The target was a CHAT domain-containing protein from Actinomycetes.

Target sequence: MATNGIYCLEGEWDADLRKRQSVQPVLQMLESLGMIKFIHRDVATREELEHYLARWERSTYDDYQVLYLATHGDRSTISWSSHNSMTLDGLADALGDTAQGCYVYLGGCSVLASEEDASRFVRKTGAAALCGYRKDVDWIEGAAFELIMLDALANHTGRPKTLFISLMKRHSQLAALYEFVLVTKAEVFSSKK

Starting minibinder sequence: NDALYYLLRAFQRDISSDDDDEETPEKLEYYAELLVYILKAMRDDDDDDDDDDDDREERFRRRARELLEDIVEVLVEAAEIKRRR

In silico complex, binder last:
């Protein structure tokens, strides 16, 4: 059974509702190429975010083992609309056990600047790994790296360390541009030393 | 092969001309549909009676990943072009 599913919750990128920025085209491209399948939901309020995090039920969606939060970010914080933000600790509390053994990818800029906060998130949730960036990411170059990285996260069947090594072997320059980070219970892997 | 090459070039120019990235999501969707259409057409032309179904799927997946790498290069090149302006 294919376990290449991505469960994506996307925030409001701009207060102006006429703006159409979205990560959905990246996900659609990967799905069209036959590399992933995905669930995508827009979230604006805390209640909506918490609702869909709870809806990511392991027994129903066990083939969706990557949680992708496409939101704004800052050091140890995700922000999914003008007045809605949450710390990594808060996100871990909201997730409880749901992310046990899964990959959690935070697409927000600089969200993983604190290794200590990221490591605590992994310990609290039991996630196989937490992935993200230490620096700001451009939309186009970010999309380029996300195509590579989401395919790898969704289709990887081994240890998170092996995933990281494989990504760096072929794409280290692009990953280093944004300081891509992968955090496991045991250690932190960084595209920049 | 030639069709993919020319479409990838058109994609790169189109993305590069989008100064503030407002149309980039729509362009990604549009070109993804076209590129995938051509890739699937190539699979149909490459169907050989002697080939195992597993071998055919493996070749398609390999080609899809090669196309993905080409798409990534197009996006990186477009970003570089926009930075030089």
């Amino acid at each position: 059974m294919a376990t290449n599913g991505i469960y994506c919750l996307e925030g409001e990128w701009d207060a102006d509702l006429r703006k159409r920025q979205s990560v959905q085209p990246v996900l659609q491209m990967l799905e069209s190429l036959g590399m992933i399948k995905f669930i995508h939901r827009d979230v604006a309020t805390r209640e909506e975010l918490e609702h869909y995090l709870a809806r990511w039920e392991r027994s129903t969606y066990d083939d969706y083992q990557v949680l992708y939060l496409a939101t704004h970010g800052d050091r140890s914080t995700i922000s999914w609309s003008s007045h809605n933000s949450m710390t990594l600790d808060g996100l871990a509390d909201a997730l409880g056990d749901t992310a046990q053994g899964c990959y959690v990818y935070l697409g927000g800029c600089s969200v993983l600047a604190s290794e200590e906060d990221a490591s605590r998130f992994v310990r609290k949730t039991g996630a196989a790994a937490l992935c993200g960036y230490r620096k700001d990411v451009d939309w186009i170059e970010g999309a380029a790296f996300e195509l590579i990285m989401l395919d790898a996260l969704a289709n990887h069947t081994g240890r998170p360390k092996t995933l990281f090594i494989s990504l760096m072997k072929r794409h280290s320059q692009l990953a280093a541009l944004y300081e891509f980070v992968l955090v496991t219970k045991a250690e932190v892997f960084s595209s920049k030393k | 092969n030639d069709a993919l090459y020319y479409l990838l070039r058109a994609f790169q120019r189109d993305i590069s001309s989008d100064d503030d990235d407002e149309e980039t999501p729509e362009k990604l969707e549009y070109y993804a549909e076209l590129l995938v259409y051509i890739l699937k057409a190539m699979r149909d032309d490459d169907d050989d009676d002697d080939d195992d179904d597993d071998d055919r799927e493996e070749r398609f997946r390999r080609r899809a990943r090669e196309l993905l790498e080409d798409i990534v290069e197009v996006l990186v090149e477009a970003a570089e072009i926009k930075r030089r302006r």

All structures and binding outcomes described here were predicted by computer, and none was measured.

## Variant 1: I71L + V76L + A78V

With I71L + V76L + A78V, predicted binding improved greatly, and this variant became the parent sequence. All three substitutions lay in the binder's helix 3. I71 had rested against target M29, and leucine also reached target L147. V76 had touched target L174, and the longer leucine added target A144. V78 only grazed target I140.

Elsewhere, binder K40 gained a hydrogen bond to the backbone of target S32 and binder L67 met target M29, while binder L68 lost target L147. Fuller coverage of the hydrophobic surface probably helped, though no single substitution could be credited.

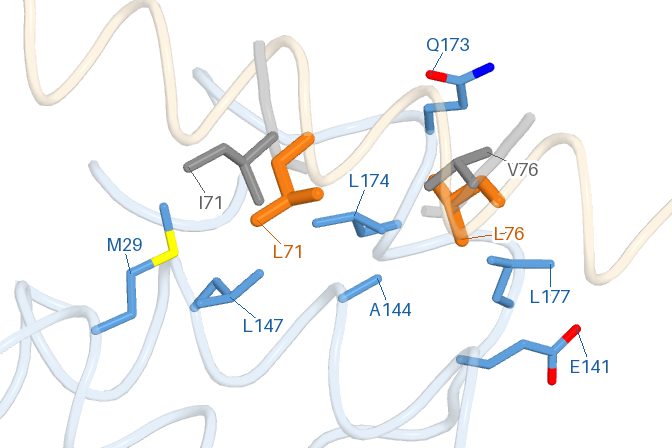
V76L and I71L near target M29, A144, L147 and L174, with old side chains in gray, new ones in orange and target residues in blue. In every panel, a dashed line is a polar contact in that particular model; the text follows the consensus of the predictions, so the two can differ.

## Variant 2: P25L + E29Q + V72I

P25L + E29Q + V72I sharply weakened predicted affinity. Binder P25, in helix 2, had packed against target Q21 and W139, and leucine traded both for target I140. Binder residue 29 touched target P25 as either glutamate or glutamine. In helix 3, isoleucine at 72 kept target L147 and I148 but lost A144, despite its extra carbon.

The salt bridge from binder E22 to target K19 also disappeared, as did packing between binder T24 and target W139. This suggested that the new side chains had shifted the fit instead of filling empty space.

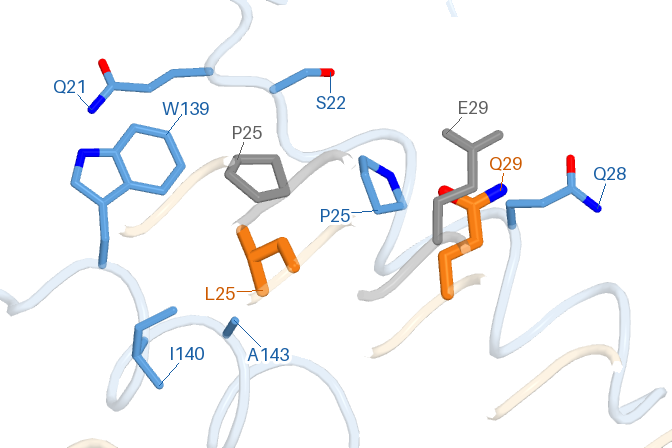
P25L and E29Q near target Q21, P25, W139 and I140.

## Variant 3: A64F + R65Y

Against the parent sequence, A64F + R65Y was predicted to bind far more weakly. In helix 3, A64 had sat against target L33, while R65 had packed on target M35 and formed a salt bridge with target D151. The variant had no reliable docked structure, so its new contacts were unknown. Phenylalanine may have been too large for the alanine's place, and tyrosine could not supply the arginine's positive charge.

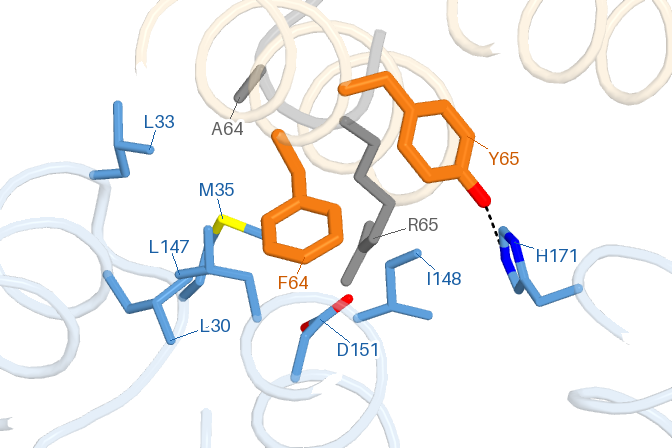
A64F and R65Y near target L33, M35 and D151.

## Variant 4: R56K + E69A

Given R56K + E69A, the binder was expected to bind the target better, and both substitutions joined the parent sequence. Position 56, in helix 3, made no lasting target contact as arginine or lysine. E69, further along that helix, had formed a salt bridge with target R170, which alanine gave up without making any replacement contact.

The contacts did not explain the gain. Alanine generally favors helices, and exposed salt bridges often contribute little because water competes for both charges, but either substitution could have been responsible.

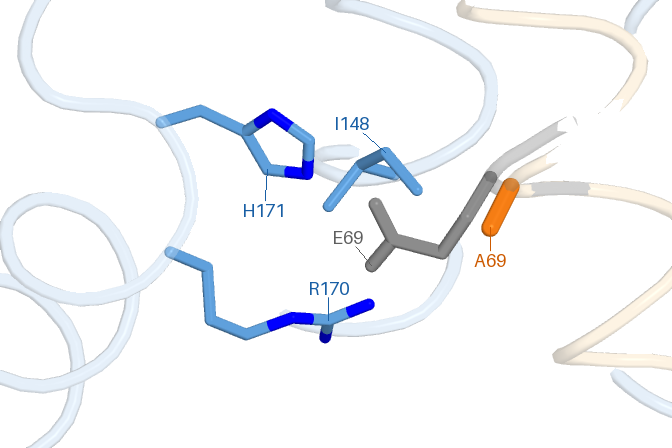
E69A near target I148, R170 and H171.

## Variant 5: T24L + L76R + R83Y

With T24L + L76R + R83Y, modelled binding fell steeply. At binder position 24, in helix 2, leucine kept threonine's contact with target W139 and added target I140. Arginine at 76 retained target L174 but lost A144. Tyrosine at 83, near the end of helix 3, replaced a salt bridge to target E141 with packing on target D138 and I140.

The added contacts evidently did not compensate. Placing a charge in a hydrophobic patch and removing an ion pair were both plausible costs.

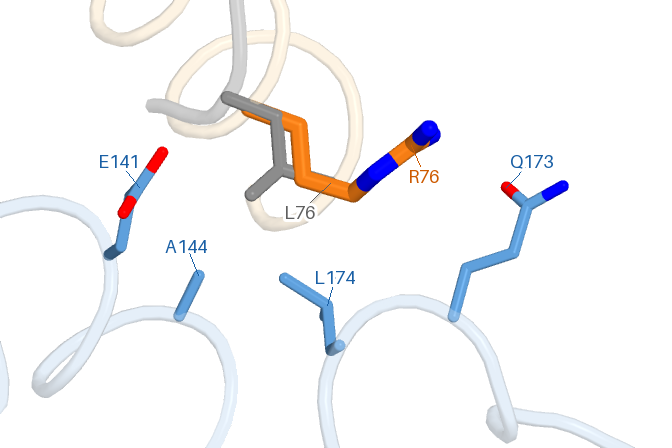
L76R near target E141, A144, Q173 and L174.

## Variant 6: L28I + V72L + A79L

L28I + V72L + A79L greatly reduced computed affinity. In the parent sequence, binder L28 in helix 2 met target P25, V72 fitted against target A144, L147 and I148, and A79 lay on target I140 and E141. The variant could not be placed with confidence. Every substitution was hydrophobic, so shape was the likelier problem: extra bulk at 72 or 79 may have held helix 3 away from the target.

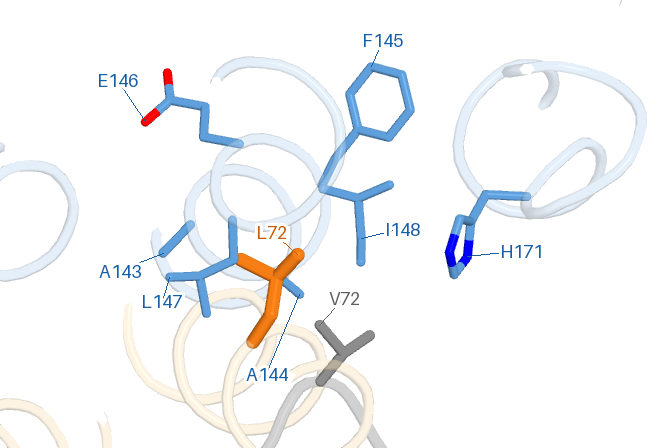
V72L, overlaid on the parent's pose, near target A144, L147 and I148.

## Variant 7: V36A + R61H

V36A + R61H came out far weaker than the parent sequence in the prediction. V36, in helix 2, had covered target M29, S32 and L33. R61, in helix 3, had packed on target M35 and hydrogen-bonded to the backbone of target G34. No trustworthy complex emerged. Both replacements were shorter, so alanine may have left a gap and histidine may have fallen short of the target loop.

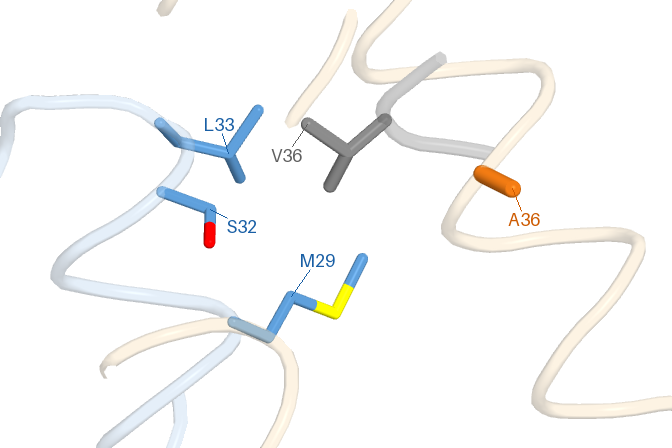
V36A, overlaid on the parent's pose, near target M29, S32 and L33.

## Variant 8: P25Y + V72L + L76Y

A binder carrying P25Y + V72L + L76Y was expected to bind much worse. Binder P25 had rested on target W139, while V72 and L76 had shared target A144 from successive turns of helix 3. The variant's position on the target was uncertain. Enlarging both neighbors may have crowded that patch, and the tyrosine at 25 could have added to the mismatch.

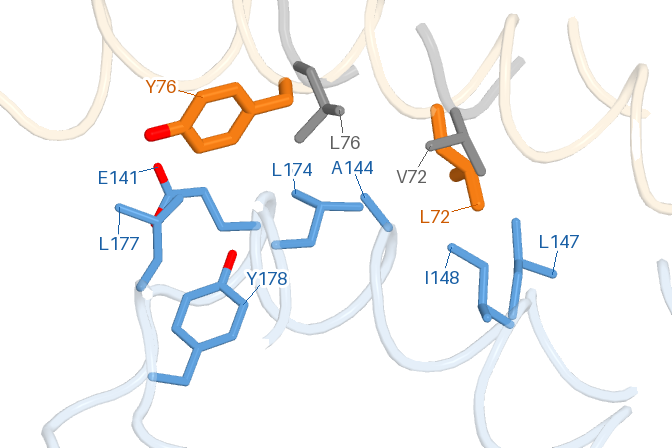
L76Y and V72L near target A144, L147, I148 and L174.

## Variant 9: T24Y + V72Y + R83Y

With T24Y + V72Y + R83Y, predicted binding dropped sharply, and no dependable binding arrangement remained. The tyrosines replaced a small residue against target W139, the valine against target A144, L147 and I148, and the arginine paired with target E141. Aromatic rings can bury a large area when they have room. Position 72 probably offered too little, and position 83 again lost its complementary charge.

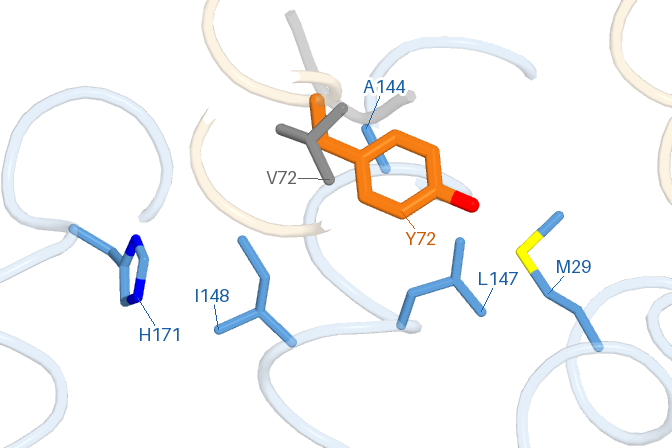
V72Y near target A144, L147 and I148.

## Variant 10: L35D + V72K

L35D + V72K severely weakened modelled affinity. L35, in helix 2, had only brushed target M29, whereas V72 had sat in the midst of the hydrophobic contact area. The variant lacked a credible docked structure. Burying lysine's charge beside target L147 and I148 would probably be costly, and aspartate, a poor helix former, may also have unsettled the binder itself.

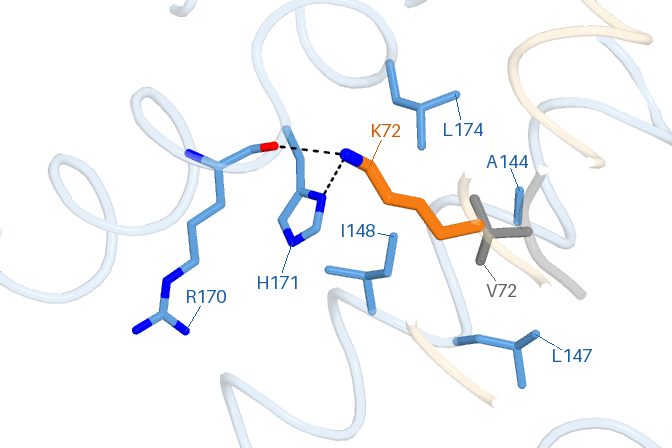
V72K near target A144, L147 and I148.

## Variant 11: E22Y + P25L

Compared with the parent sequence, E22Y + P25L was predicted to be weaker. E22, in the binder loop before helix 2, had formed a salt bridge with target K19. Tyrosine instead lay along target R20, Q21, S22 and P25. Leucine at binder position 25 left target W139 for target P25, I140 and A143.

Although both new residues touched more of the target, binder T24 lost target W139, binder V36 lost target M29, and binder K40 lost its hydrogen bond to target S32. Helix 2 seemed to have settled less favorably, despite a few new contacts elsewhere.

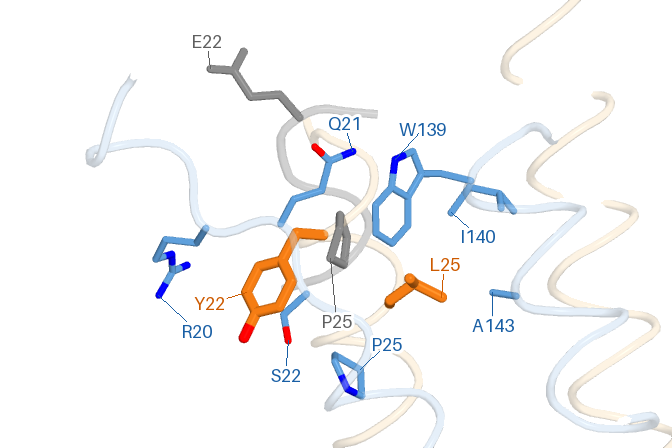
P25L and E22Y near target R20, Q21, P25, I140 and A143.

## Variant 12: L39M + K40P + K82R

Given L39M + K40P + K82R, the binder was predicted to bind far worse. In helix 2, L39 had lightly touched target L33 and K40 had hydrogen-bonded to the backbone of target S32. K82, in helix 3, had packed on target I140. The modelled complex was too uncertain to interpret. Proline was the main suspect, since it disrupts helices and lacks lysine's hydrogen-bond donor, whereas the other two changes were conservative.

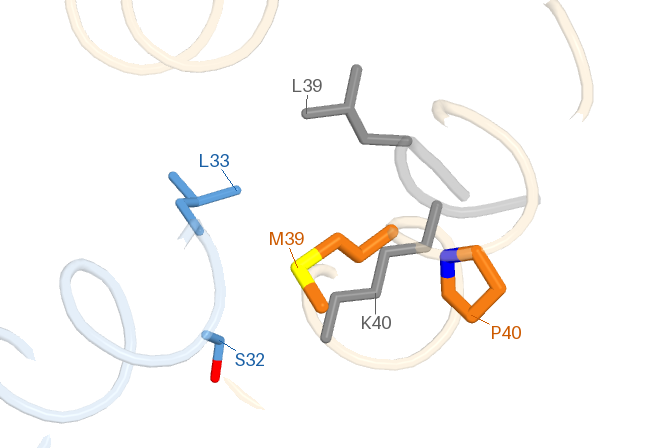
L39M and K40P near target S32 and L33.

## Variant 13: L4V + E29Q

With L4V + E29Q, predicted binding held about steady, and the parent sequence was kept. Position 4, in helix 1, had no consistent target contact before or after. Glutamine at binder position 29 packed on target P25 just as glutamate had, suggesting that this contact did not need a charge. In hindsight, P25L and V72I were the likelier causes of the loss in variant 2.

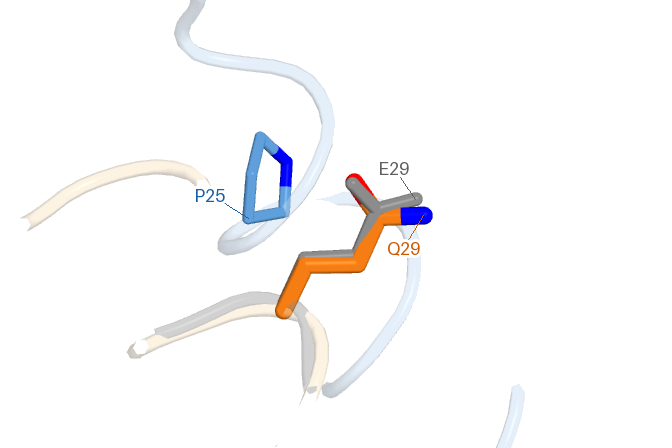
E29Q beside target P25.

## Variant 14: E22Y + V72I

E22Y + V72I lowered computed affinity by a wide margin. The substitutions removed the binder loop's salt bridge to target K19 and enlarged the valine that met target A144, L147 and I148. No convincing placement was found for the variant. Variant 2 had also carried V72I and suffered a large loss, which hinted that even one extra carbon fitted poorly here, although it was never tested alone.

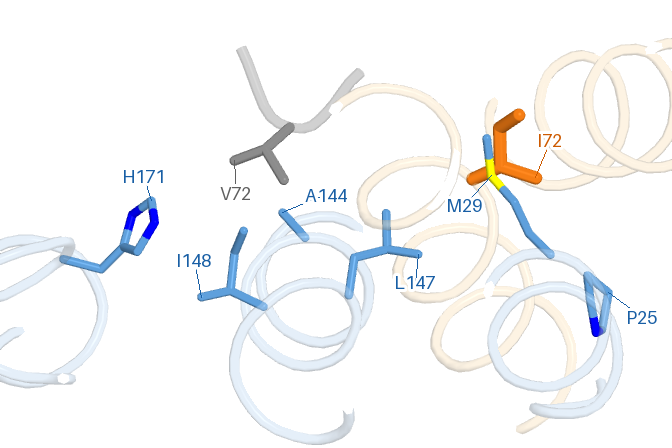
V72I, overlaid on the parent's pose, near target A144, L147 and I148.

## Variant 15: L75K + R83K

Relative to the parent sequence, L75K + R83K was much weaker in the prediction. L75, in helix 3, had covered target I140 and A144, and R83 had paired with target E141. The new contacts could not be established. Lysine at 83 preserved the positive charge, so the likelier problem was lysine at 75, which brought a charge to a nonpolar surface.

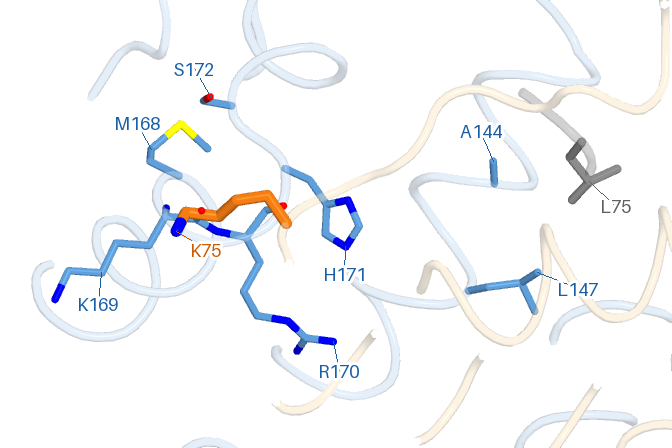
L75K, overlaid on the parent's pose, with target A144, L147, R170 and H171.

## Variant 16: L28K + A64S + L68Y

A binder with L28K + A64S + L68Y was expected to bind considerably worse, and its docking was unreliable. Binder L28 had met target P25, and A64 had met target L33. L68, in helix 3, had nestled among target M29, L30, L33 and L147. All three substitutions added polarity at hydrophobic contacts, and tyrosine may also have been too bulky for the site that leucine filled.

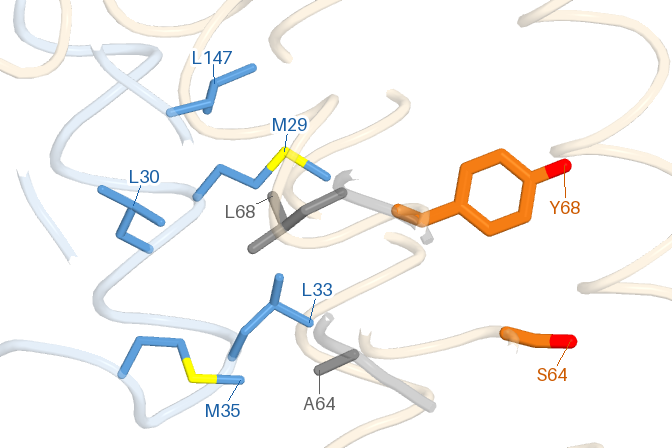
L68Y and A64S, overlaid on the parent's pose, near target M29, L30, L33 and L147.

## Variant 17: L28Y + L76Q + V78L

With L28Y + L76Q + V78L, predicted binding weakened drastically. Binder L28 had packed on target P25, L76 had spanned target A144 and L174, and V78 had skimmed target I140. The variant gave no well-defined complex. Glutamine is close to leucine in size, so its polar amide may have suited that patch poorly, but the larger residues at 28 and 78 could also have contributed.

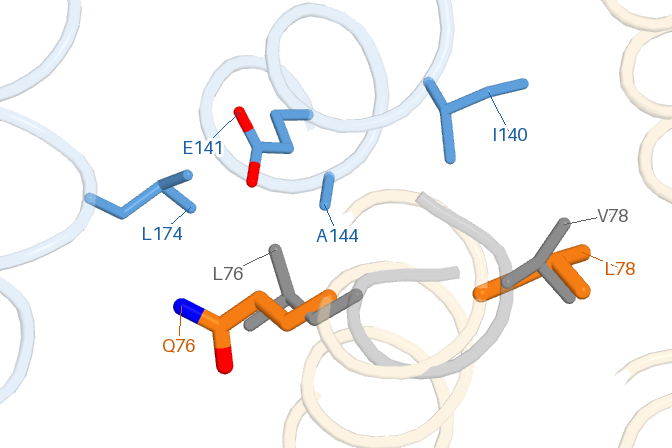
L76Q and V78L near target I140, A144 and L174.

## Variant 18: E22Y + E29Q

E22Y + E29Q left predicted affinity essentially as it was, and the parent sequence stayed. Tyrosine gave up the salt bridge to target K19 but still packed against that residue, and it gained a hydrogen bond to the backbone of target R18. Glutamine again kept the contact with target P25. The binder loop thus seemed able to exchange one polar interaction for another, pointing to P25L in variant 11 and V72I in variant 14 as the more probable liabilities.

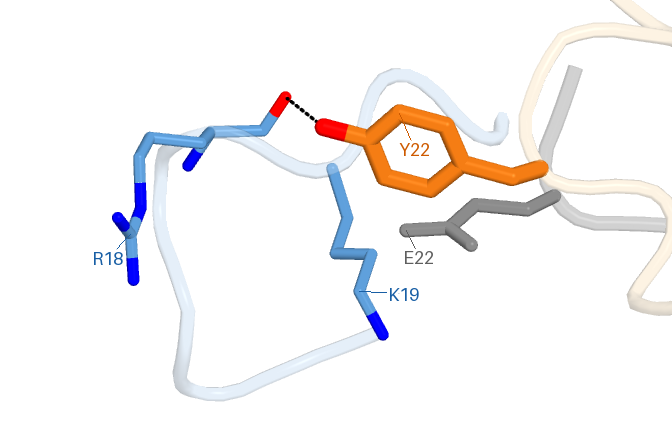
E22Y beside target R18 and K19.

## The best design and what the predictions favor

The best design was variant 4, which combined R56K + E69A + I71L + V76L + A78V. It had a confidently modelled interface and was predicted to bind far better than the starting design.

Final sequence: NDALYYLLRAFQRDISSDDDDEETPEKLEYYAELLVYILKAMRDDDDDDDDDDDDKEERFRRRARELLADLVEVLLEVAEIKRRR

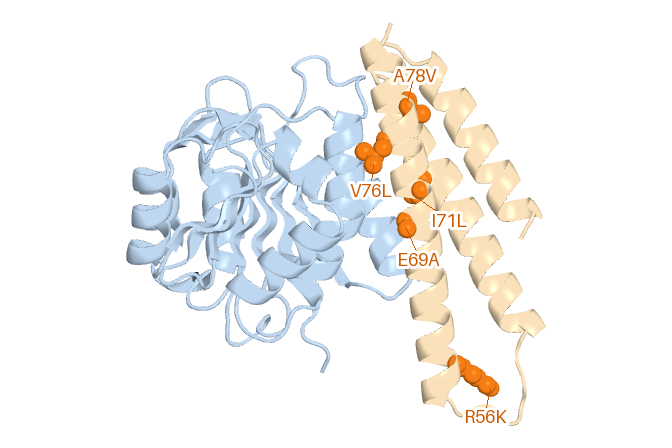
The final complex, with the target in pale blue, the binder in pale orange and side chains that differ from the start as orange spheres.

Because substitutions always came in groups, preferences at single positions remain inferences. The predictions favor a closely fitted aliphatic face on helix 3: leucines at binder positions 68, 71, 75 and 76 and valine at 72, together covering target M29, L30, L33, I140, A144, L147, I148 and L174. Alanines at binder positions 64 and 79 flank this face. Helix 2 completes it with binder P25 on target W139, binder L28 on target P25, and binder V36 on target M29, S32 and L33.

Around the rim, the predictions favor keeping binder R65 and R83 opposite target D151 and E141, and binder K40 and R61 within reach of the backbone at target S32 and G34. Binder positions 4, 22 and 29 appear more forgiving, and the salt bridge from position 69 appears dispensable.

The predictions disfavor charged, polar or aromatic replacements on the aliphatic face, added bulk at 25, 64, 72 or 79, a smaller residue at 36, and proline at 40. Position 72 deserves the most caution, since every variant that replaced its valine was predicted to bind far worse.